# Antibody Fv designs against a DUF6883 domain

The target was a DUF6883 domain-containing protein from Verrucomicrobia subdivision 6.

Target sequence: MSSHDWQIEKSKITDYLLNERHPQGKAKALWFQSHGFHRKKWRVLLNSIRALLENRESEVMTNSPFGCRIVIRGTIPTPQGNPVRIITVWQRDRQTLAPRLITAYPDRR

Starting Fv: VH: DVQLQESGPGLVKPSQSLSLTCSVTGYSISGGALWNWIRQFPGNKLEWMGYIDNEGRTSYNPSLKNRVSITRDTSKNQFFLKLNSVTAEDTARYYCTRKYSYTEYWGQGTLVTVSA VL: DIVMTQSQKFMSTSVGDRVSITCKASQNINEYLAWYQQKPGQSPKLLIYSADSRSTGVPDRFTGSGSGTDFTLTINNMKSEDLADYFCQQRFTSPMTFGAGTKLELK

The two are predicted to dock like this:
């Protein structure tokens, strides 16, 4: 089954991951922006995260009464040309629903 | 104001190693940036050679077949290119560059001629 | 390696013209495409990143467009200082690769 159905909300990117004024997301936003991602070009980051789903280095699932949490590690392209390693966290609320993106951040080795 | 300046010998004999220095002012090379080497051959063809990041991690163009290494000295705010086993085909103008966020800075480039 | 093709090596133009320079990637690079300008005796200068985003200080007469494999740099109201070599570069897959360049000349 293709991961093309996985949901990445625009607001997750524009209001959180690329929003340097977000109280909890500021450090993540500054990190992505230092690699050339820009809020006005939010689709660039969206497309990089979708590319990660096609080249997963690891995938860990954790089940709970609230659904399934999926942690995917991998490398994404950046506008500067250096690939970077990130962690993405996804939530599938029900088995019949596509996972939705919760957050993304640098994968420190 | 970030400035980059390449330096090193302009003439290198075949089979020897080419060594270049990029001296950086106006920004610490341990800051969050990519430090690249790029060369331009006669006829204007451009080739990315590799980079070293702010944490010292490197990536190289596989076409250089492990002849290339990039290192740094953070105390001198310099990074370096070494290219082994050179031939006349390595004659080029060598540039160092900094990439950060939405900007790039390039040095003026230094010409290296490989000739007996 | 991804091959970047600039099919026109030379383009003749006049001041005030609208000029379009094309670049084609040998495979999909999404929007990870940069355009550089190089004037005689100078280092390359970044004009456009991410296919359509102008670098700091680049006049708005320079416009980038395209995605996937086909990309265009357009110069509206061409000026004499725009006479230069123009190179595209893909930044999607290592090694980052450049086109062979397009030289703008006066008619």
């Amino acid at each position: 089954m293709s991961s093309h159905d996985w949901q990445i909300e625009k607001s997750k990117i524009t209001d959180y991951l690329l929003n340097e004024r977000h109280p909890q997301g500021k450090a993540k936003a500054l990190w992505f922006q230092s690699h050339g991602f820009h809020r006005k070009k939010w689709r660039v980051l969206l497309n990089s995260i979708r590319a990660l789903l096609e080249n997963r280095e690891s995938e860990v699932m954790t089940n709970s009464p609230f659904g399934c949490r999926i942690v995917i590690r991998g490398t994404i392209p950046t506008p500067q040309g250096n690939p970077v390693r990130i962690i993405t966290v996804w939530q599938r609320d029900r088995q019949t629903l596509a996972p939705r993106l919760i957050t993304a951040y640098p994968d420190r080795r | 104001d970030v400035q980059l300046q390449e330096s090193g010998p302009g003439l290198v004999k075949p089979s020897q190693s080419l060594s270049l220095t990029c001296s950086v002012t106006g920004y610490s090379i341990s800051g969050g940036a990519l430090w690249n080497w790029i060369r331009q051959f006669p006829g204007n063809k451009l080739e990315w050679m590799g980079y070293i990041d702010n944490e010292g991690r490197t990536s190289y163009n596989p076409s250089l077949k492990n002849r290339v290494s990039i290192t740094r000295d953070t105390s001198k705010n310099q990074f370096f290119l070494k290219l082994n086993s050179v031939t006349a085909e390595d004659t080029a103008r060598y540039y160092c560059t900094r990439k950060y966020s939405y900007t790039e800075y390039w040095g003026q480039g230094t010409l290296v001629t490989v000739s007996a | 390696d991804i091959v970047m093709t600039q099919s026109q090596k030379f383009m003749s133009t006049s001041v005030g013209d609208r000029v379009s320079i094309t670049c084609k990637a040998s495979q999909n690079i999404n929007e990870y495409l940069a355009w550089y300008q190089q004037k005689p005796g100078q280092s390359p200068k970044l004009l456009i990143y991410s296919a359509d985003s102008r670098s700091t200080g680049v006049p708005d007469r320079f416009t980038g467009s395209g995605s996937g494999t086909d990309f265009t740099l357009t110069i509206n109201n061409m000026k004499s200082e725009d006479l230069a070599d123009y190179f595209c570069q893909q930044r999607f897959t290592s090694p980052m690769t450049f086109g062979a360049g397009t030289k703008l000349e006066l008619k």

The site covered helical and loop residues between target Gln33 and Ser48, together with the loop from Pro77 to Pro83 and, in the starting complex, Arg108. Residues are numbered sequentially along each chain, without an antibody numbering scheme. All structures were predicted, and every verdict on binding was computed from them, not measured. Each mutant was made from and compared with the current lead, initially the starting Fv.

1. Light-chain D52E and S53W, both in CDR-L2, gave a far lower predicted affinity. Asp52 had formed a salt bridge with target Lys41, which Ser53 only grazed. The mutant could not be placed reliably on the target. A bulky tryptophan may have crowded this edge of the site, but its effect was not separated from that of the longer acid.

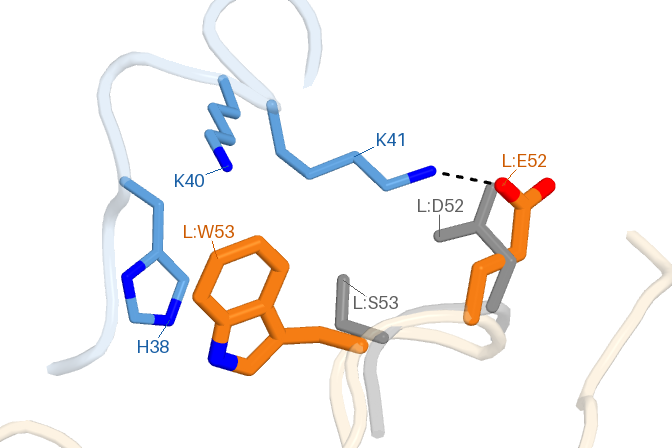
Light-chain S53W and D52E near target His38, Lys40 and Lys41, with old side chains gray, new ones orange and target residues blue. These views use one predicted model apiece and draw its polar contacts as dashes; the text goes by what most predictions agree on, which may be fewer bonds.

2. With light-chain S50D and S53H, the Fv came out behind in the prediction. Ser50 had lightly touched target Pro79. Asp50 packed against that proline and hydrogen-bonded to target Lys41 through its backbone, while His53 only brushed Lys40 and Lys41. Desolvating a carboxylate beside a proline may have cost more than the new contacts returned.

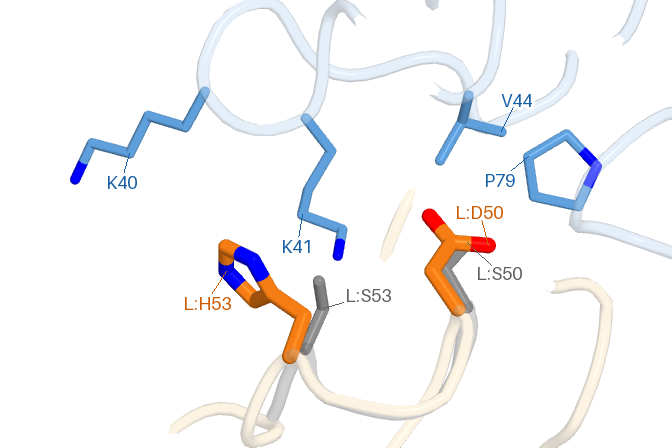
Light-chain S50D and S53H with target Lys40, Lys41, Val44 and Pro79.

3. Heavy-chain S101A and Y102R plus light-chain R91S made a much poorer predicted binder. In CDR-H3, Ala101 lost the backbone hydrogen bond to target Ser34, and Arg102 reached only His38, where the tyrosine had also covered Gly36 and Phe37. In CDR-L3, Ser91 hydrogen-bonded to the target backbone at Thr78 and Pro79 but lacked the arginine's packing on Gln80 and Gly81. Both parts of the site thus lost contacts together.

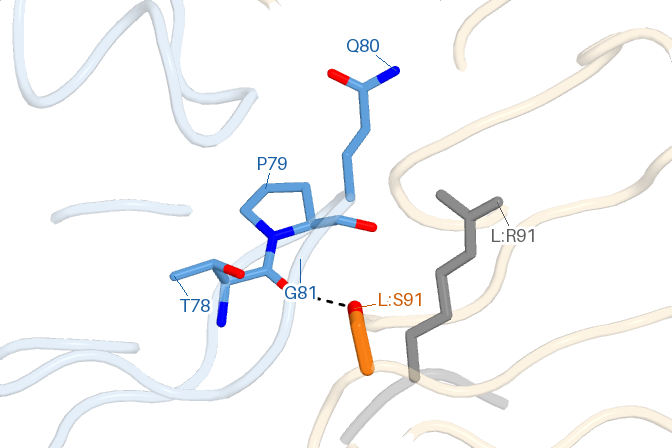
Light-chain R91S beside target Thr78, Pro79, Gln80 and Gly81.

4. The heavy-chain E55H and Y100L mutant was expected to be a much weaker binder. His55 in CDR-H2 gave up the glutamate's salt bridge with target Arg108 and found no stable partner. Leu100 still rested on target Ser34, as the tyrosine had. The lost charge pair was the visible change, but losing the aromatic ring could also have mattered.

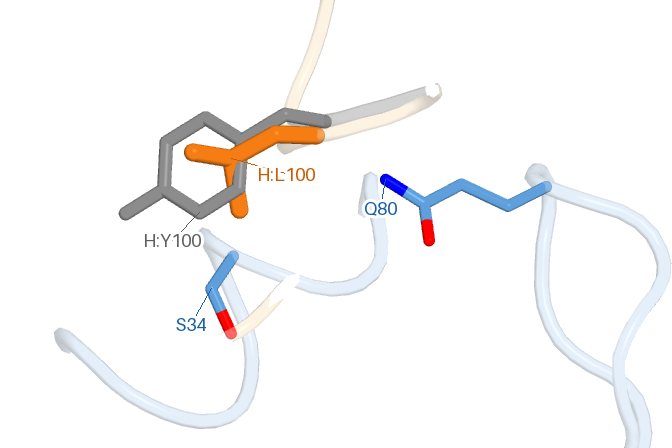
Heavy-chain Y100L with target Ser34 and Gln80.

5. Predicted affinity was far lower after heavy-chain Y100N and light-chain D52L, and no dependable complex emerged. The substitutions removed the ring that had lain on target Ser34 and the acid that had paired with Lys41. Leucine cannot compensate a lysine's charge, and asparagine offers little packing surface, so either could have contributed.

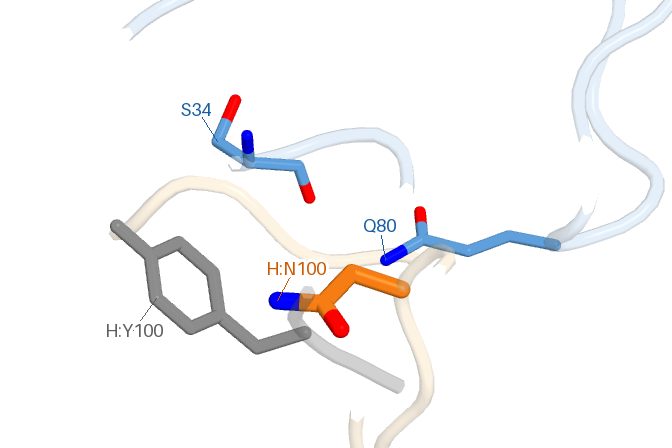
Heavy-chain Y100N, overlaid on the earlier design's pose, with target Ser34 and Gln80.

6. Heavy-chain R57T and Y102R left predicted affinity about unchanged, and the current lead was kept. Position 57 in CDR-H2 had no persistent target contact before or after. Arg102 again packed only on target His38, and the salt bridge from heavy-chain Glu55 to target Arg108 disappeared. The contacts do not explain why these losses were tolerated, but the result suggests that Y102R alone did not account for mutant 3.

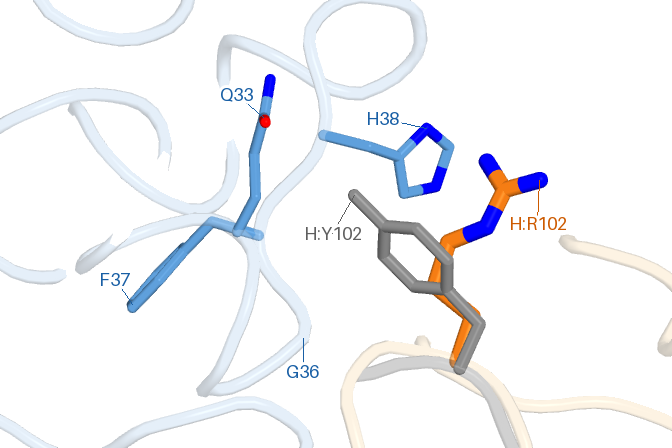
Heavy-chain Y102R with target Gln33, Gly36, Phe37 and His38.

7. Heavy-chain S101G and Y102F with light-chain Y32M came out ahead in the prediction, and this mutant became the current lead. Gly101 kept the backbone hydrogen bonds to target Ser34 and Gln80 but lost the one to Gln33. Phe102 still covered target Gly36, Phe37 and His38, without the tyrosine's hydrogen bond. Met32 in CDR-L1 retained packing on target Pro77, Thr78 and Pro79, while giving up Val44 and a hydrogen bond to Ser48.

The Glu55 salt bridge was absent here too. A gain despite fewer polar contacts suggests that nonpolar side chains fitted these surfaces well, though no single substitution can be credited.

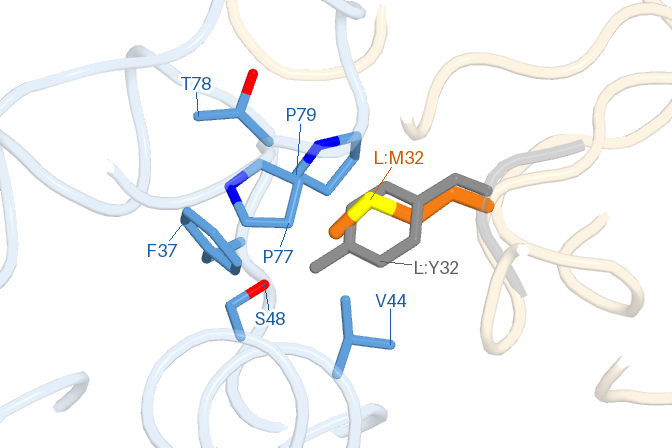
Light-chain Y32M with target Phe37, Val44, Ser48, Pro77, Thr78 and Pro79.

8. Light-chain S50G and D52E produced a poorer predicted binder. Glu52 kept the salt bridge with target Lys41, and Gly50 made a backbone hydrogen bond with Pro79, which the serine had only skimmed. The whole Fv shifted, however. Heavy-chain Tyr51 and Tyr100 left target Asn82 and Ser34, and heavy-chain Arg57 approached the like-charged target Arg85. These changes probably outweighed the new bond.

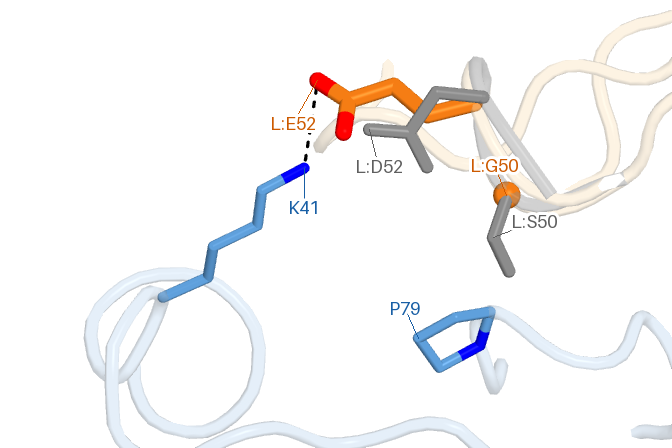
Light-chain S50G and D52E with target Lys41 and Pro79, the old binder overlaid on the new pose.

9. For light-chain N30I and Y49R, predicted affinity was lower. Position 30 in CDR-L1 stayed in marginal contact around target Asn47, as did framework position 49 with His38. Light-chain Glu31 lost its packing on target Val44. Neither new side chain gained a firm partner, and the arginine added positive charge near an already basic patch, which may have been unfavorable.

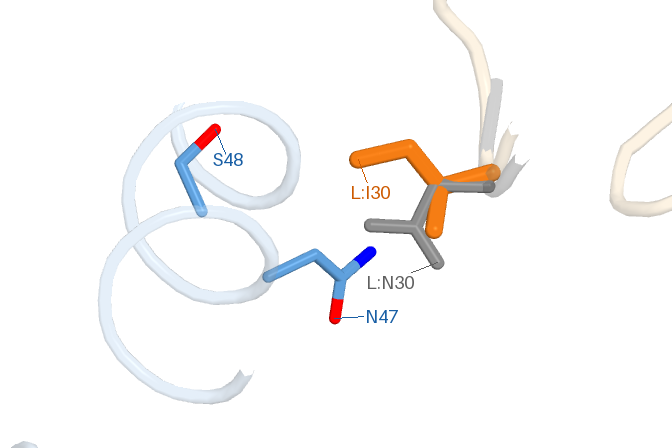
Light-chain N30I beside target Asn47 and Ser48.

10. Heavy-chain F102Y with light-chain Y49P and R91Q fell far behind in the prediction. Tyr102 hydrogen-bonded to target Gly36 but no longer covered Phe37 or His38, and Pro49 made no lasting contact. Gln91 only skirted the target loop, losing the arginine's packing and its hydrogen bond to the Pro79 backbone. Hydrogen bonds from heavy-chain Lys99 to target Gln80 and from light-chain Glu31 to target Asn47 also went. Proline may additionally have distorted the framework leading into CDR-L2.

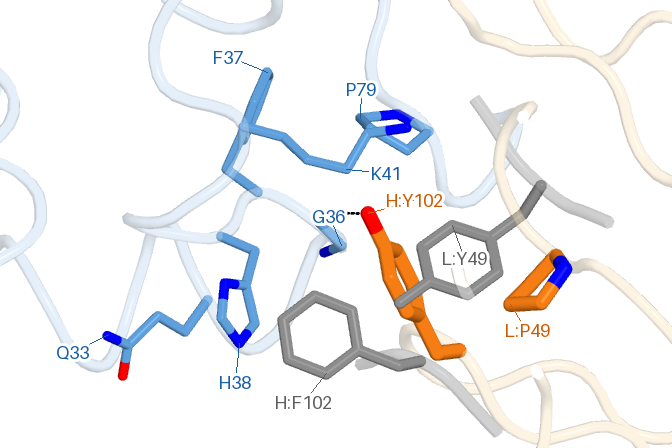
Heavy-chain F102Y and light-chain Y49P with target Gln33, Gly36, Phe37, His38, Lys41 and Pro79.

11. The prediction put light-chain Y49Q and R91K roughly level with the current lead, which stayed in place. Gln49 exchanged a faint contact with target His38 for packing on Pro79. Lys91 lay along target Pro79, Gln80 and Gly81 without the arginine's hydrogen bond, and heavy-chain Lys99 lost its bond to Gln80. A long, basic side chain at 91 apparently preserved much of the fit, although Gln49 may have offset some loss.

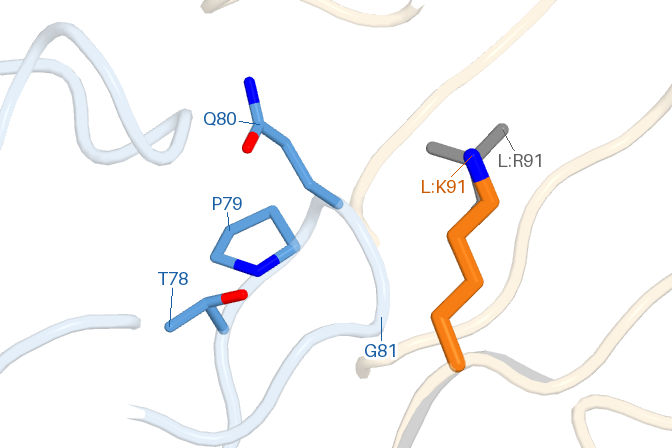
Light-chain R91K along target Thr78, Pro79, Gln80 and Gly81.

12. Heavy-chain G32Q and light-chain S94L gave a higher predicted affinity, and both were carried forward. Neither original residue had maintained contact with the target. Gln32 in CDR-H1 now packed on target Ser34, and Leu94 in CDR-L3 on Pro83, whose nonpolar ring is a natural partner for leucine. The larger side chains probably helped by extending the interface without displacing existing contacts.

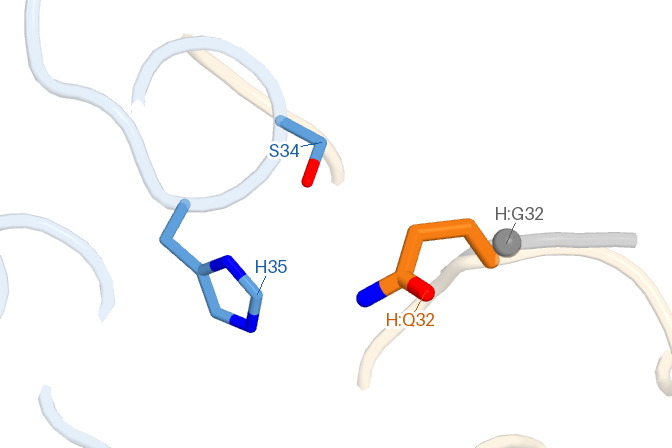
Heavy-chain G32Q beside target Ser34 and His35.

13. Heavy-chain Y51L with light-chain M32V and R91G was a far poorer predicted binder, with no trustworthy placement on the target. Tyr51 had packed on target Asn82, Met32 on Pro77 through Pro79, and Arg91 on Gly81 while hydrogen-bonding to the Pro79 backbone. All three replacements were smaller, so they plausibly removed support from several sides of the same loop.

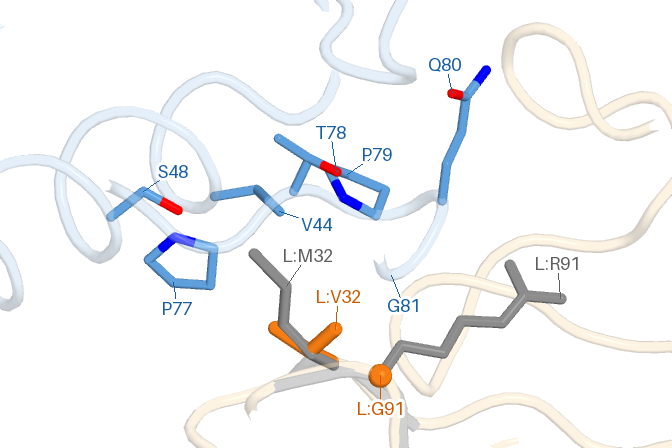
Light-chain M32V and R91G, overlaid on the earlier design's pose, with target Val44, Ser48 and Pro77 through Gly81.

14. Combining heavy-chain F102Y and light-chain M32T gave a binder expected to be weaker. Tyr102 packed only on target His38, losing Gly36 and Phe37. Thr32 just reached target Thr78 and Pro79, where methionine had packed firmly and also covered Pro77. A short, branched side chain seems to lack the necessary reach, though the tyrosine may share responsibility.

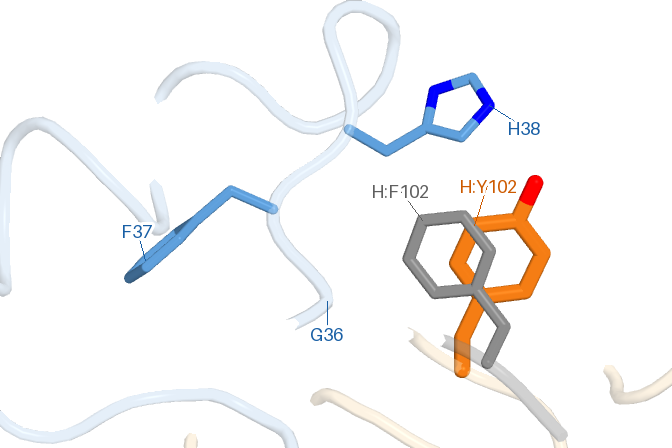
Heavy-chain F102Y with target Gly36, Phe37 and His38.

15. Light-chain S50F and D52P came out far behind in the prediction. Phe50 packed on target Gly36, His38, Lys41 and Pro79, much more than the serine had touched. Pro52 lay against Lys41 but could not replace the salt bridge, and heavy-chain Lys99 lost its hydrogen bond to target Gln80. The extra packing evidently did not compensate, and the ring itself may have been too large.

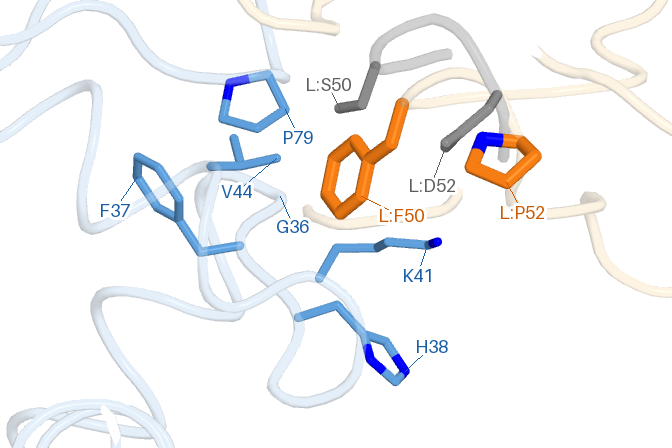
Light-chain S50F and D52P with target Gly36, Phe37, His38, Lys41, Val44 and Pro79.

16. With light-chain S50F and L94T, predicted affinity was much lower, and the complex could not be modelled with confidence. Phenylalanine replaced a serine lying close to target Val44 and Pro79, and threonine replaced the leucine that had packed on Pro83. Asp52 was retained this time, which strengthens the suspicion that bulk at 50 was harmful, although the loss of Leu94 confounds the comparison.

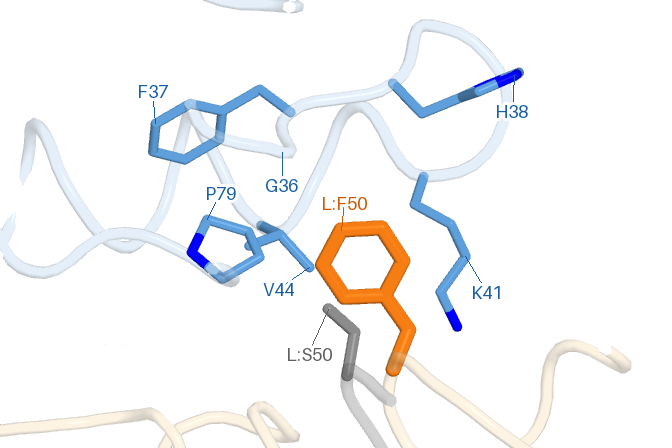
Light-chain S50F with target Gly36, Phe37, His38, Lys41, Val44 and Pro79.

17. Heavy-chain Y100W and light-chain N30S yielded a poorer predicted binder. Trp100 still packed on target Ser34, and Ser30 remained at the fringe of Asn47. Elsewhere, light-chain Glu31 traded its hydrogen bond to target Asn47 for a salt bridge with Lys41, and heavy-chain Lys99 lost its bond to target Gln80. The substitutions may have disturbed their neighbors, since their own contacts do not explain the decline.

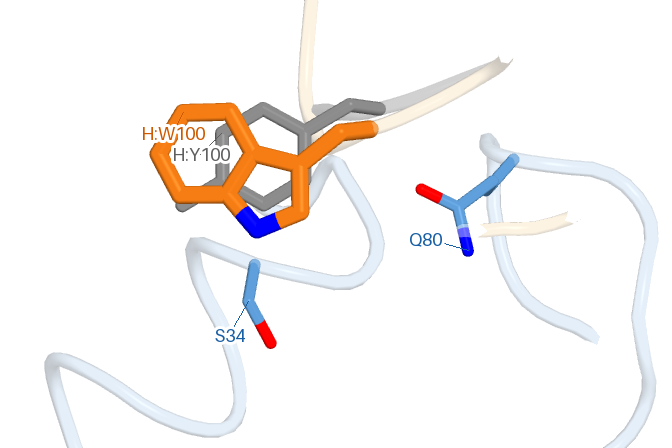
Heavy-chain Y100W with target Ser34 and Gln80.

18. The light-chain Y49N and D52E mutant was expected to be a stronger binder and became the current lead. Tyr49 had only brushed target His38, whereas Asn49 hydrogen-bonded to the Pro79 backbone, a good match for a small amide donor. Glu52 preserved the salt bridge with target Lys41, and heavy-chain Lys99 gained packing on Gln80. The new hydrogen bond is a plausible cause, but D52E was never tested alone and had also appeared in two poorer mutants.

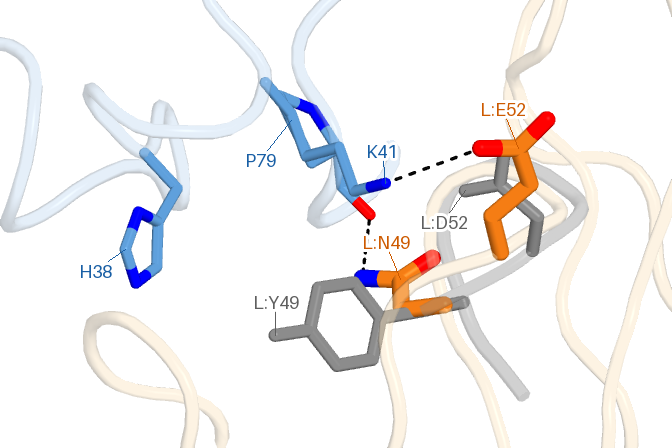
Light-chain D52E and Y49N with target His38, Lys41 and Pro79.

Mutant 18 was the best design overall, with a confidently modelled interface and a predicted affinity far higher than that of the starting Fv. It carried heavy-chain G32Q, S101G and Y102F and light-chain Y32M, Y49N, D52E and S94L.

Final Fv: VH: DVQLQESGPGLVKPSQSLSLTCSVTGYSISGQALWNWIRQFPGNKLEWMGYIDNEGRTSYNPSLKNRVSITRDTSKNQFFLKLNSVTAEDTARYYCTRKYGFTEYWGQGTLVTVSA VL: DIVMTQSQKFMSTSVGDRVSITCKASQNINEMLAWYQQKPGQSPKLLINSAESRSTGVPDRFTGSGSGTDFTLTINNMKSEDLADYFCQQRFTLPMTFGAGTKLELK

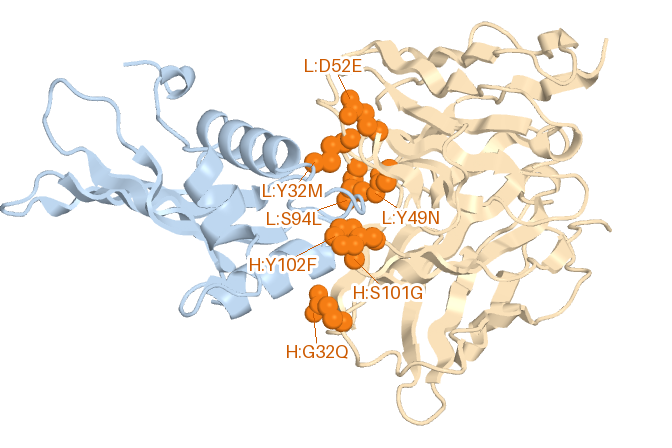
The whole final complex, with the target pale blue, the binder pale orange and side chains that differ from the start as orange spheres.

Because substitutions were always made in groups, the preferences at individual positions are inferences. The predictions favored a binder that enclosed the target's Pro77 to Pro83 loop, packing on its prolines and donating hydrogen bonds to its backbone. Light-chain Met32, Phe92, Leu94 and Met96 supplied nonpolar surface, and heavy-chain Leu34 and Tyr51 covered target Asn82. Light-chain Asn49 and Arg91 and heavy-chain Lys99 bonded to the loop backbone, with lysine a tolerated alternative at 91.

Across the rest of the site, the favored heavy-chain arrangement was Tyr100 and the Gly101 backbone against target Ser34, with Phe102 over Gly36 to His38. Heavy-chain Gln32 also reached Ser34 when introduced, but that contact was not evident in the final model. On the light chain, the predictions favored an acid at 52 facing target Lys41, and Glu31 against Val44 and Asn47. The salt bridge to target Arg108 appeared dispensable.

The changes to avoid, on these predictions, were shorter side chains at light-chain 32 or 91, loss of the acid at 52, proline at 49 or 52, and replacement of light-chain Ser50 or heavy-chain Tyr100. Added contacts were most useful when they left the existing hold on the target intact.